Researcher: The target is translation initiation factor IF-3, or possibly one domain of it, and the binder is a 70-residue minibinder.
Target sequence: MRRPFKAAAPTKDGPRSNRDIRVPRVQLIDAEGQNRGDVSINDALLLAEEAGLDLVEISPNAVPPVVKILDLGKLKYANQKKAAEARKNQKVIEIKEIKMRPNIDSHDYETKMKAVRRFFEEGDKVKLTLRFRGREMAHMELGMQLLNKVREEVATIAKVEAEPKLEGRQMMMVLAPR
Starting binder: GEYGYFSEDDLKIIRIILKDALKRAKEKGIDFDDIAYYQLSLLIYGMDEEVEQELIKKFRKALKEFKKQQ

Structure prediction before any mutation:
């Protein structure tokens, strides 16, 4: 077996990121996973910098290359596990994150609660994460009321493992199946 | 994040990722599945778990179809 003579050594440190990406245009996926389309590399770098994150090359051979805004420093271990699970189609007990807004409407709430109940049936824990716009106290009280509503609705099939906690602009609660 | 789930643009991105992964696998002599799922893990990073799981299901289906055409 013979390795390519002139190829750079296979990258063991992960994908190219930030200023190592040396193409004029990219297909940008933002931090939330939304396709922003074909943009200049400078615009993509600016968006990553404004988010306090990294610009990471996903598909270097695409035309234009596909890149995503993400936290490269936190990526390594979580992605290796998720990639292995997705490949093998094996169920691993995990903490599933469900994101809600404090003012979620009833239809979206019911949709997310169906997912919450399904995760408990599968033996997974659920982390409920609420994000707030700004620092208004009304949003925080609405968020607590929402988390308490969820706790009450699932009380017969789940227990609180981590009580509601405010960290920055997010409120979180962890529920575990009984 | 309730809008934008699993659009046709998401499916196009999956196909682009698979085509790139195959090229890298052939060039580097690396297992196609290893590269493909690594690239998937980058794509889904930071998404809601519900959206993530649906995207993974679509990816696995697209991957099987992609392999059948090889």
């Amino acid at each position: 077996m013979r390795r390519p003579f002139k190829a750079a050594a296979p990258t063991k440190d992960g994908p190219r990121s930030n200023r190592d990406i040396r193409v004029p245009r990219v297909q940008l996926i933002d931090a939330e996973g939304q396709n922003r389309g074909d943009v200049s590399i400078n615009d993509a770098l600016l968006l990553a910098e404004e988010a306090g994150l990294d610009l990471v090359e996903i598909s270097p051979n695409a035309v234009p290359p596909v890149v995503k805004i993400l936290d490269l420093g936190k990526l390594k271990y979580a992605n290796q596990k998720k990639a292995a699970e997705a490949r093998k189609n094996q169920k691993v007990i995990e903490i599933k994150e469900i994101k809600m807004r404090p003012n979620i409407d009833s239809h979206d709430y019911e949709t997310k609660m169906k997912a919450v109940r399904r995760f408990f049936e599968e033996g997974d824990k659920v982390k409920l994460t609420l994000r707030f716009r700004g620092r208004e106290m009304a949003h925080m009280e609405l968020g607590m009321q929402l988390l308490n509503k969820v706790r009450e609705e699932v009380a017969t099939i789940a227990k609180v493992e981590a009580e509601p906690k405010l960290e920055g602009r997010q409120m979180m609660m962890v529920l575990a199946p009984r | 994040g309730e809008y934008g789930y699993f659009s046709e643009d998401d499916l196009k991105i999956i196909r682009i990722i698979l085509k790139d992964a195959l090229k890298r696998a052939k060039e580097k002599g690396i297992d196609f599945d290893d590269i493909a799922y690594y690239q998937l893990s980058l794509l889904i990073y930071g998404m809601d778990e519900e959206v993530e799981q649906e995207l993974i299901k679509k990816f696995r289906k697209a991957l099987k179809e992609f392999k059948k055409q090889q």
Everything said here about binding rests on computed structure predictions, not on measurements. First mutant: S41R with E49L. Does it confer improved recognition of the target?

Modeller: No; predicted recognition is unaffected, so the start remains the best design so far. S41, on helix 2, lies against target N79. R41 instead hydrogen-bonds to the backbone of target T156, and the pose shifts. Binder D34 swaps its salt bridge with target R87 for one with R178. Position 49, on helix 3, has no steady contact either way. The gains and losses probably offset each other.

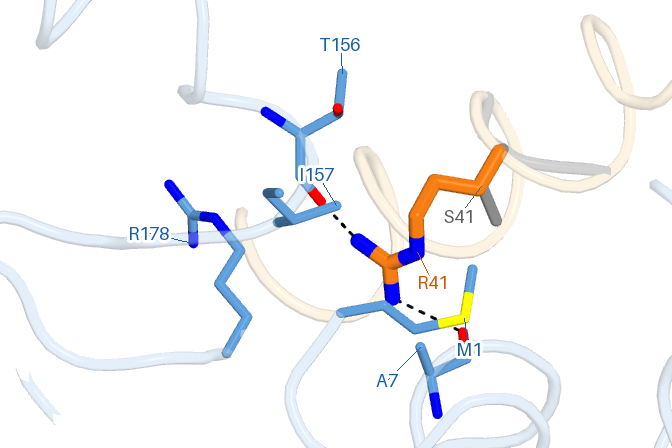
Close-up of S41R, with the old side chain gray, the new one orange and target residues M1, A7, T156, I157 and R178 blue. Here and below, any dashes link polar atoms that lie close in one sampled model; some don't hold up in repeat predictions, and the text doesn't count them.

Researcher: Rate Y37W plus G46V as a modification to the binder's binding.

Modeller: Harmful, most likely, by prediction; the best design so far stays. Y37, on helix 2, rests on target A86 and R87, while G46, in a loop, only grazes A31. With both edits, the model finds no dependable placement. Both new side chains are larger, which may be hard to accommodate, but the two effects can't be separated.

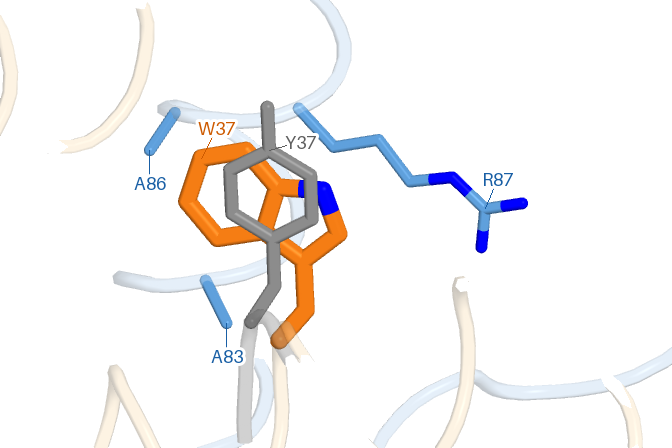
Close-up of Y37W with target residues A83, A86 and R87.

Researcher: Next, Y38V and S41H, both on helix 2. Is the pair an upgrade?

Modeller: No, a predicted downgrade, and it is set aside. H41 touches target L75, N79 and K82 and hydrogen-bonds to N79, more than S41 managed. V38 loses Y38's light touches on P15 and A83. Over on helix 3, I56 and R60 both let go of A86. Those losses may outweigh the local gain at 41.

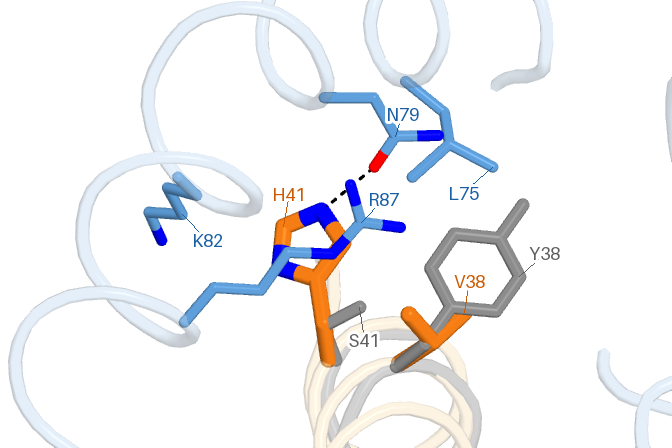
Close-up of S41H and Y38V with target residues L75, N79, K82 and R87.

Researcher: Q39M, alone. Does it confer improved recognition?

Modeller: Yes, predicted recognition improves, and Q39M is carried forward. On helix 2, Q39 hydrogen-bonds to the backbone of target I58 and to S59. M39 gives up those bonds but stays against both residues. A nonpolar side chain probably suits I58 better than a polar one.

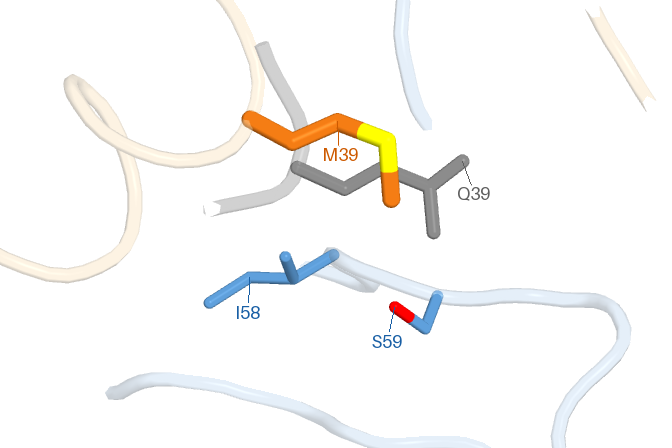
Close-up of Q39M with target residues I58 and S59.

Researcher: On that new best, rate D20E, D34P, L43H and R60N together.

Modeller: Harmful, most likely, and by a large predicted margin; the Q39M design stays the best so far. D20, on helix 1, hydrogen-bonds to the side chain and backbone of target N61. D34 pairs with R87, L43 covers I29 and I58, and R60 bonds to A86's backbone. None of these contacts can be relied on in the mutant. Histidine may be too polar for I29 and I58, but no single edit can be blamed.

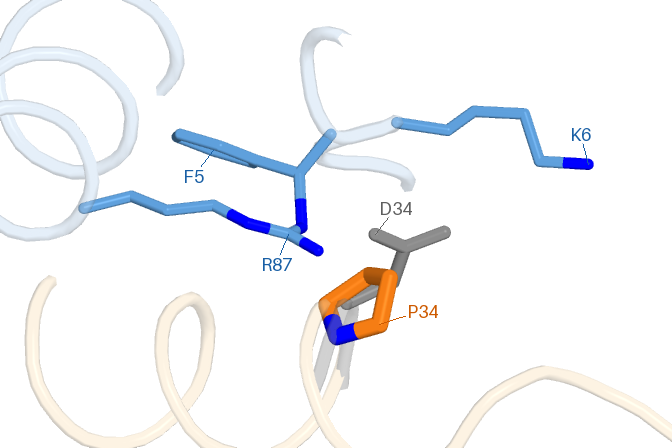
Close-up of D34P with target residues F5, K6 and R87.

Researcher: K23E, Y45F, E52K and I56L: an upgrade?

Modeller: No, a far-reaching downgrade in the predictions, so it is dropped. K23 touches target N61, and I56 touches A86. Y45, in a loop, lies on L70, D71 and A78 while its backbone bonds to K68. E52, on helix 3, forms a salt bridge with K82. No trustworthy pose remains to show what replaces them. E52K sets positive against positive at K82, a plausible contributor among four edits.

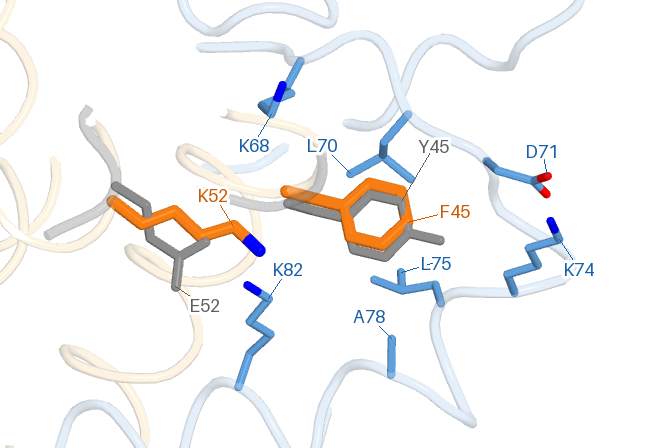
Close-up of Y45F and E52K with target residues K68, L70, D71, K74, L75, A78 and K82.

Researcher: Does D20E with D34E confer improved recognition?

Modeller: No, predicted recognition worsens greatly, and the best design so far is unchanged. D20's bonds to target N61 and D34's salt bridge with R87 are no longer reliably placed. Both edits keep the negative charge and lengthen the side chain, so length may matter at one site or both. The pair doesn't say which.

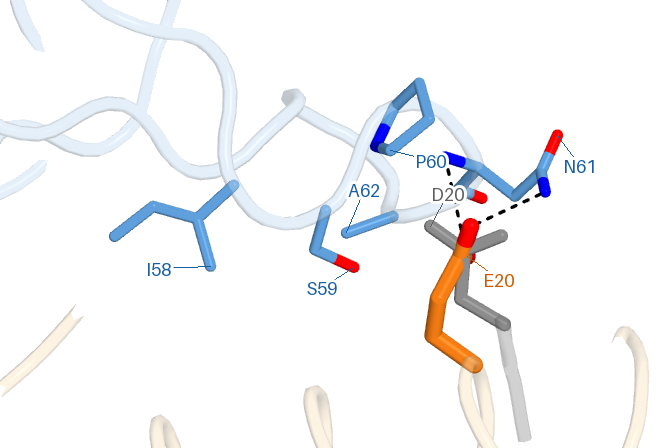
Close-up of D20E with target residues I58, S59, P60, N61 and A62.

Researcher: Rate I16E plus L42P.

Modeller: Harmful, most likely, again with a large predicted drop; it isn't kept. I16, on helix 1, lightly touches target S59, A62 and V66. L42, on helix 2, covers I58 and L75. The mutant has no dependable pose. Proline tends to break helices, which may explain much of this, though I16E also puts a charge near V66.

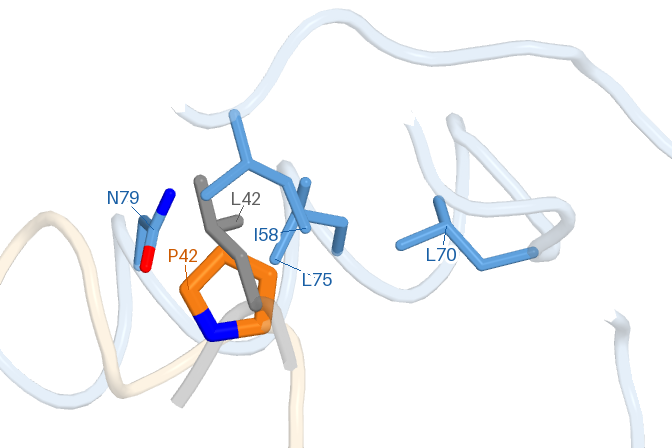
Close-up of L42P with target residues I58, L70, L75 and N79.

Researcher: S41E by itself. Is it an upgrade?

Modeller: No, a predicted downgrade; the Q39M design still leads. In that design S41 hydrogen-bonds to target N79 and touches A83. E41 holds nothing steadily, and the pose shifts. D34 loses its salt bridge with R87, and Y37 leaves A86 and R87. The likely cause is simply contacts lost without replacement.

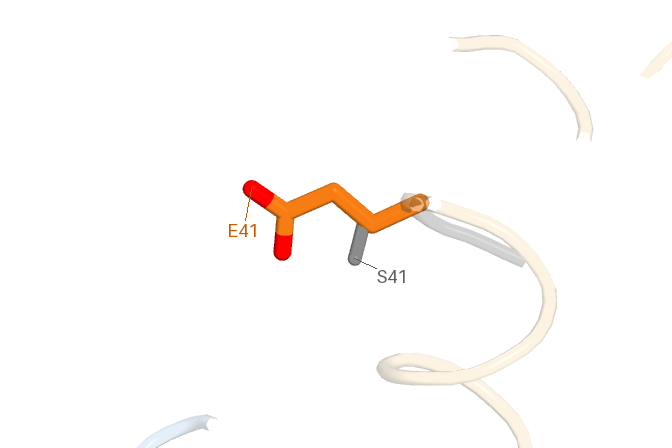
Close-up of S41E, with no target residue near enough to be drawn.

Researcher: Does the set D20R, K23G, R24A and L43Q confer improved recognition?

Modeller: No, it worsens severely in the predictions, and the set is discarded. D20 and K23 both meet target N61, R24 sits on P60 and bonds to I58's backbone, and L43 covers I29 and I58. None of that is dependably retained. G23 and A24 leave little side chain to reach the target, one possible reason among several.

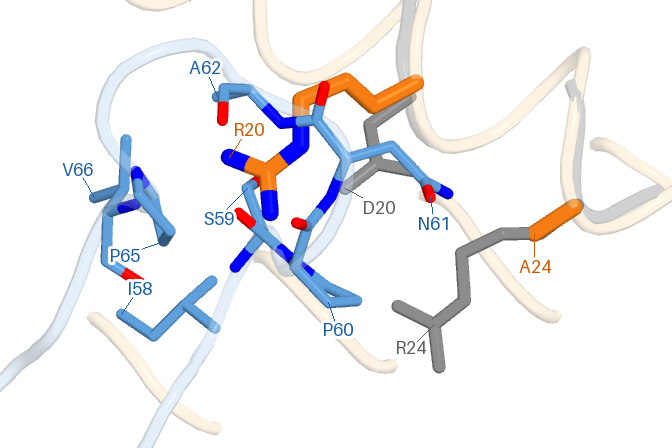
Close-up of D20R and R24A with target residues I58, S59, P60, N61, A62, P65 and V66.

Researcher: Rate R24E alone.

Modeller: Harmful, most likely, on the predictions, so R24 stays. E24 trades the bond to I58's backbone and the contact with P60 for a hydrogen bond to target N61. Y37 gains Q90, but M39 loses S59 and I56 loses A86. The new contacts probably don't repay the lost ones.

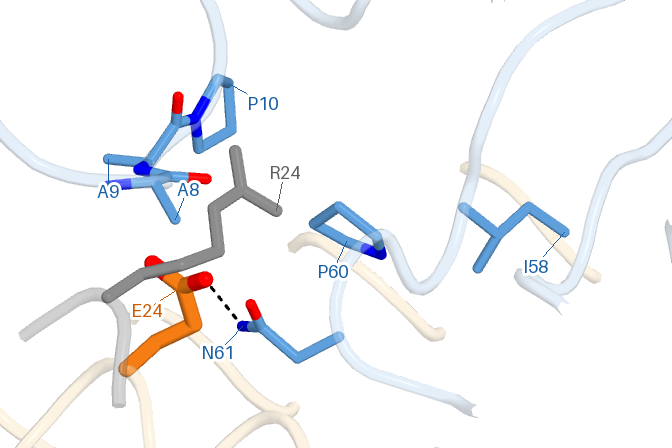
Close-up of R24E with target residues A8, A9, P10, I58, P60 and N61.

Researcher: L43K and R60H: an upgrade?

Modeller: No, a steep predicted downgrade, and the best design so far holds. L43's contacts with target I29 and I58, and R60's bond to A86's backbone, have no reliable successors. Lysine's charge is a poor match for two isoleucines, though R60H may contribute too.

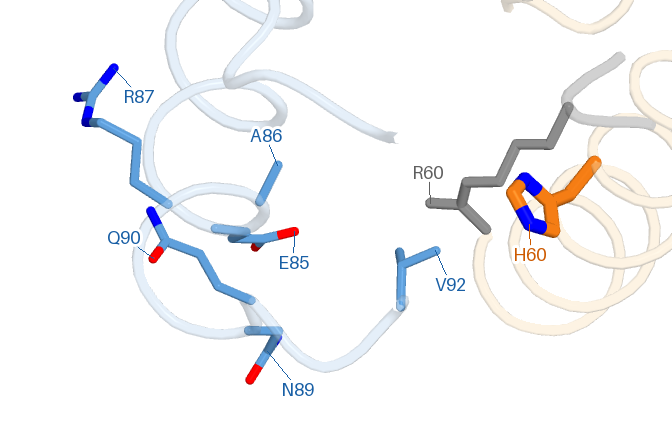
Close-up of R60H with target residues E85, A86, R87, N89, Q90 and V92.

Researcher: Does L42I with Y45F confer improved recognition?

Modeller: Yes, it improves in the predictions, and both edits join the best design so far. I42 keeps target I58 and trades L75 for P15. F45 keeps L70, A78 and the backbone bond to K68, and swaps D71 for K74 and L75. Dropping tyrosine's hydroxyl may suit this largely nonpolar patch, but the pair shares the credit.

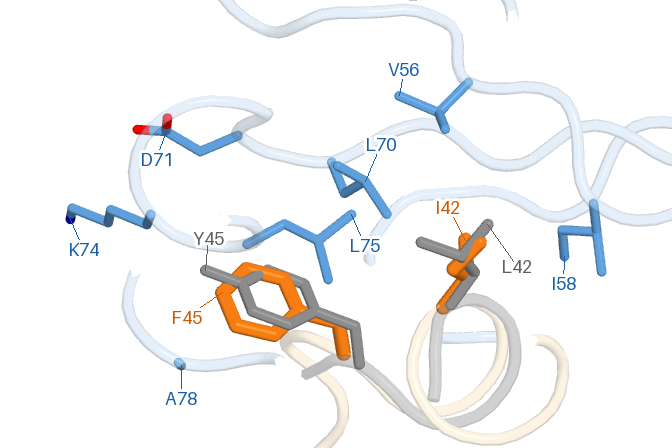
Close-up of Y45F and L42I with target residues V56, I58, L70, D71, K74, L75 and A78.

Researcher: On that design, rate K23Q, K28E, L40F and L43Y.

Modeller: Beneficial, most likely, by prediction, and the four edits are carried forward. Q23 still touches target N61, and E28 still only brushes T11. F40 moves from grazing A86 to resting on F5. Y43 keeps I29 and I58 and adds a backbone bond to K68. The pose shifts: I16 gains V66, while R24's bond to I58 and D31's salt bridge with R87 are lost. Aromatic F40 against aromatic F5 is a likely help, not a proven one.

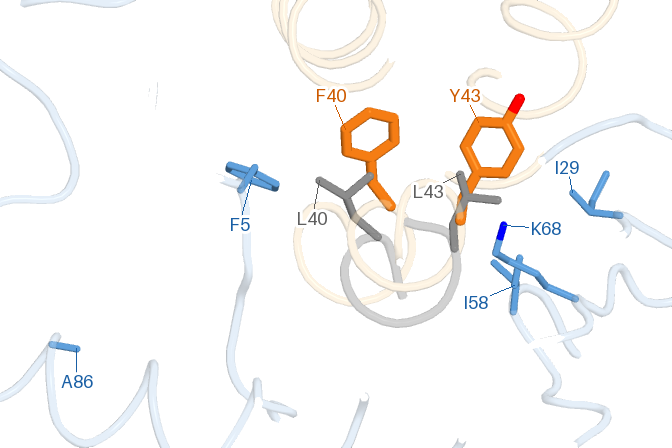
Close-up of L43Y and L40F with target residues F5, I29, I58, K68 and A86.

Researcher: I13V, D20N, I42M and F45Y, on top of that. An upgrade?

Modeller: No, a drastic downgrade as modelled, so the previous design stands. I13 sits on target I29, D20 bonds to N61, I42 covers P15 and I58, and F45 covers K6, L70, K74 and L75. The mutant keeps no dependable pose. D20N removes a charge at a well-bonded site, which may matter, but the edits can't be untangled.

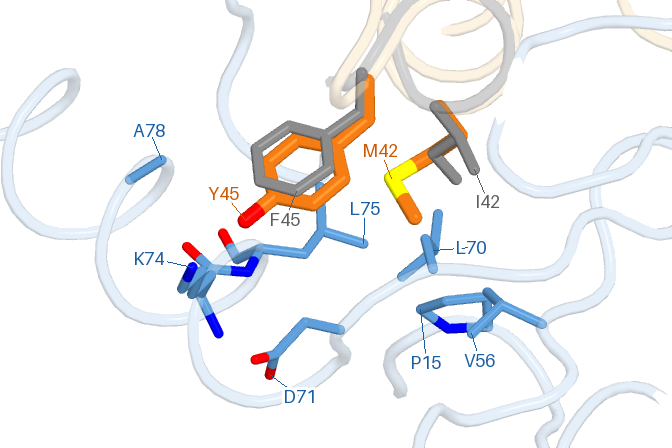
Close-up of F45Y and I42M with target residues P15, V56, L70, D71, K74, L75 and A78.

Researcher: Which design is best overall?

Modeller: The one that added K23Q, K28E, L40F and L43Y to Q39M, L42I and Y45F. It is predicted to be far better than the start.
Final binder: GEYGYFSEDDLKIIRIILKDALQRAKEEGIDFDDIAYYMFSIYIFGMDEEVEQELIKKFRKALKEFKKQQ

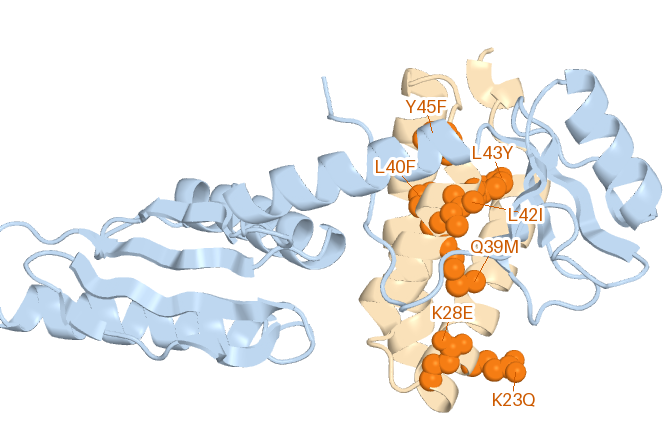
The whole final complex, with the target pale blue, the binder pale orange and the side chains that differ from the start shown as orange spheres.

Researcher: So what does this target want from a binder?

Modeller: The predictions favor a nonpolar centre. I13, I17, M39, I42 and Y43 cover target I29 and I58, and F45 covers L70 and L75. Around target F5 and P10, they favor aromatic and aliphatic side chains: Y37, F40, I44 and I56 at F5, and I30, I35 and Y38 at P10.

At the polar edge, keep D20 near S59 and N61; glutamate, arginine and asparagine there all appear in failed mutants, though always with other edits. Keep R24 as well, since glutamate alone is predicted to be worse.

Avoid histidine, glutamine or lysine at 43, and proline at 42; that advice is tentative, because each was tried only in company. Glutamate at 41 has clearer evidence against it, having been tried alone.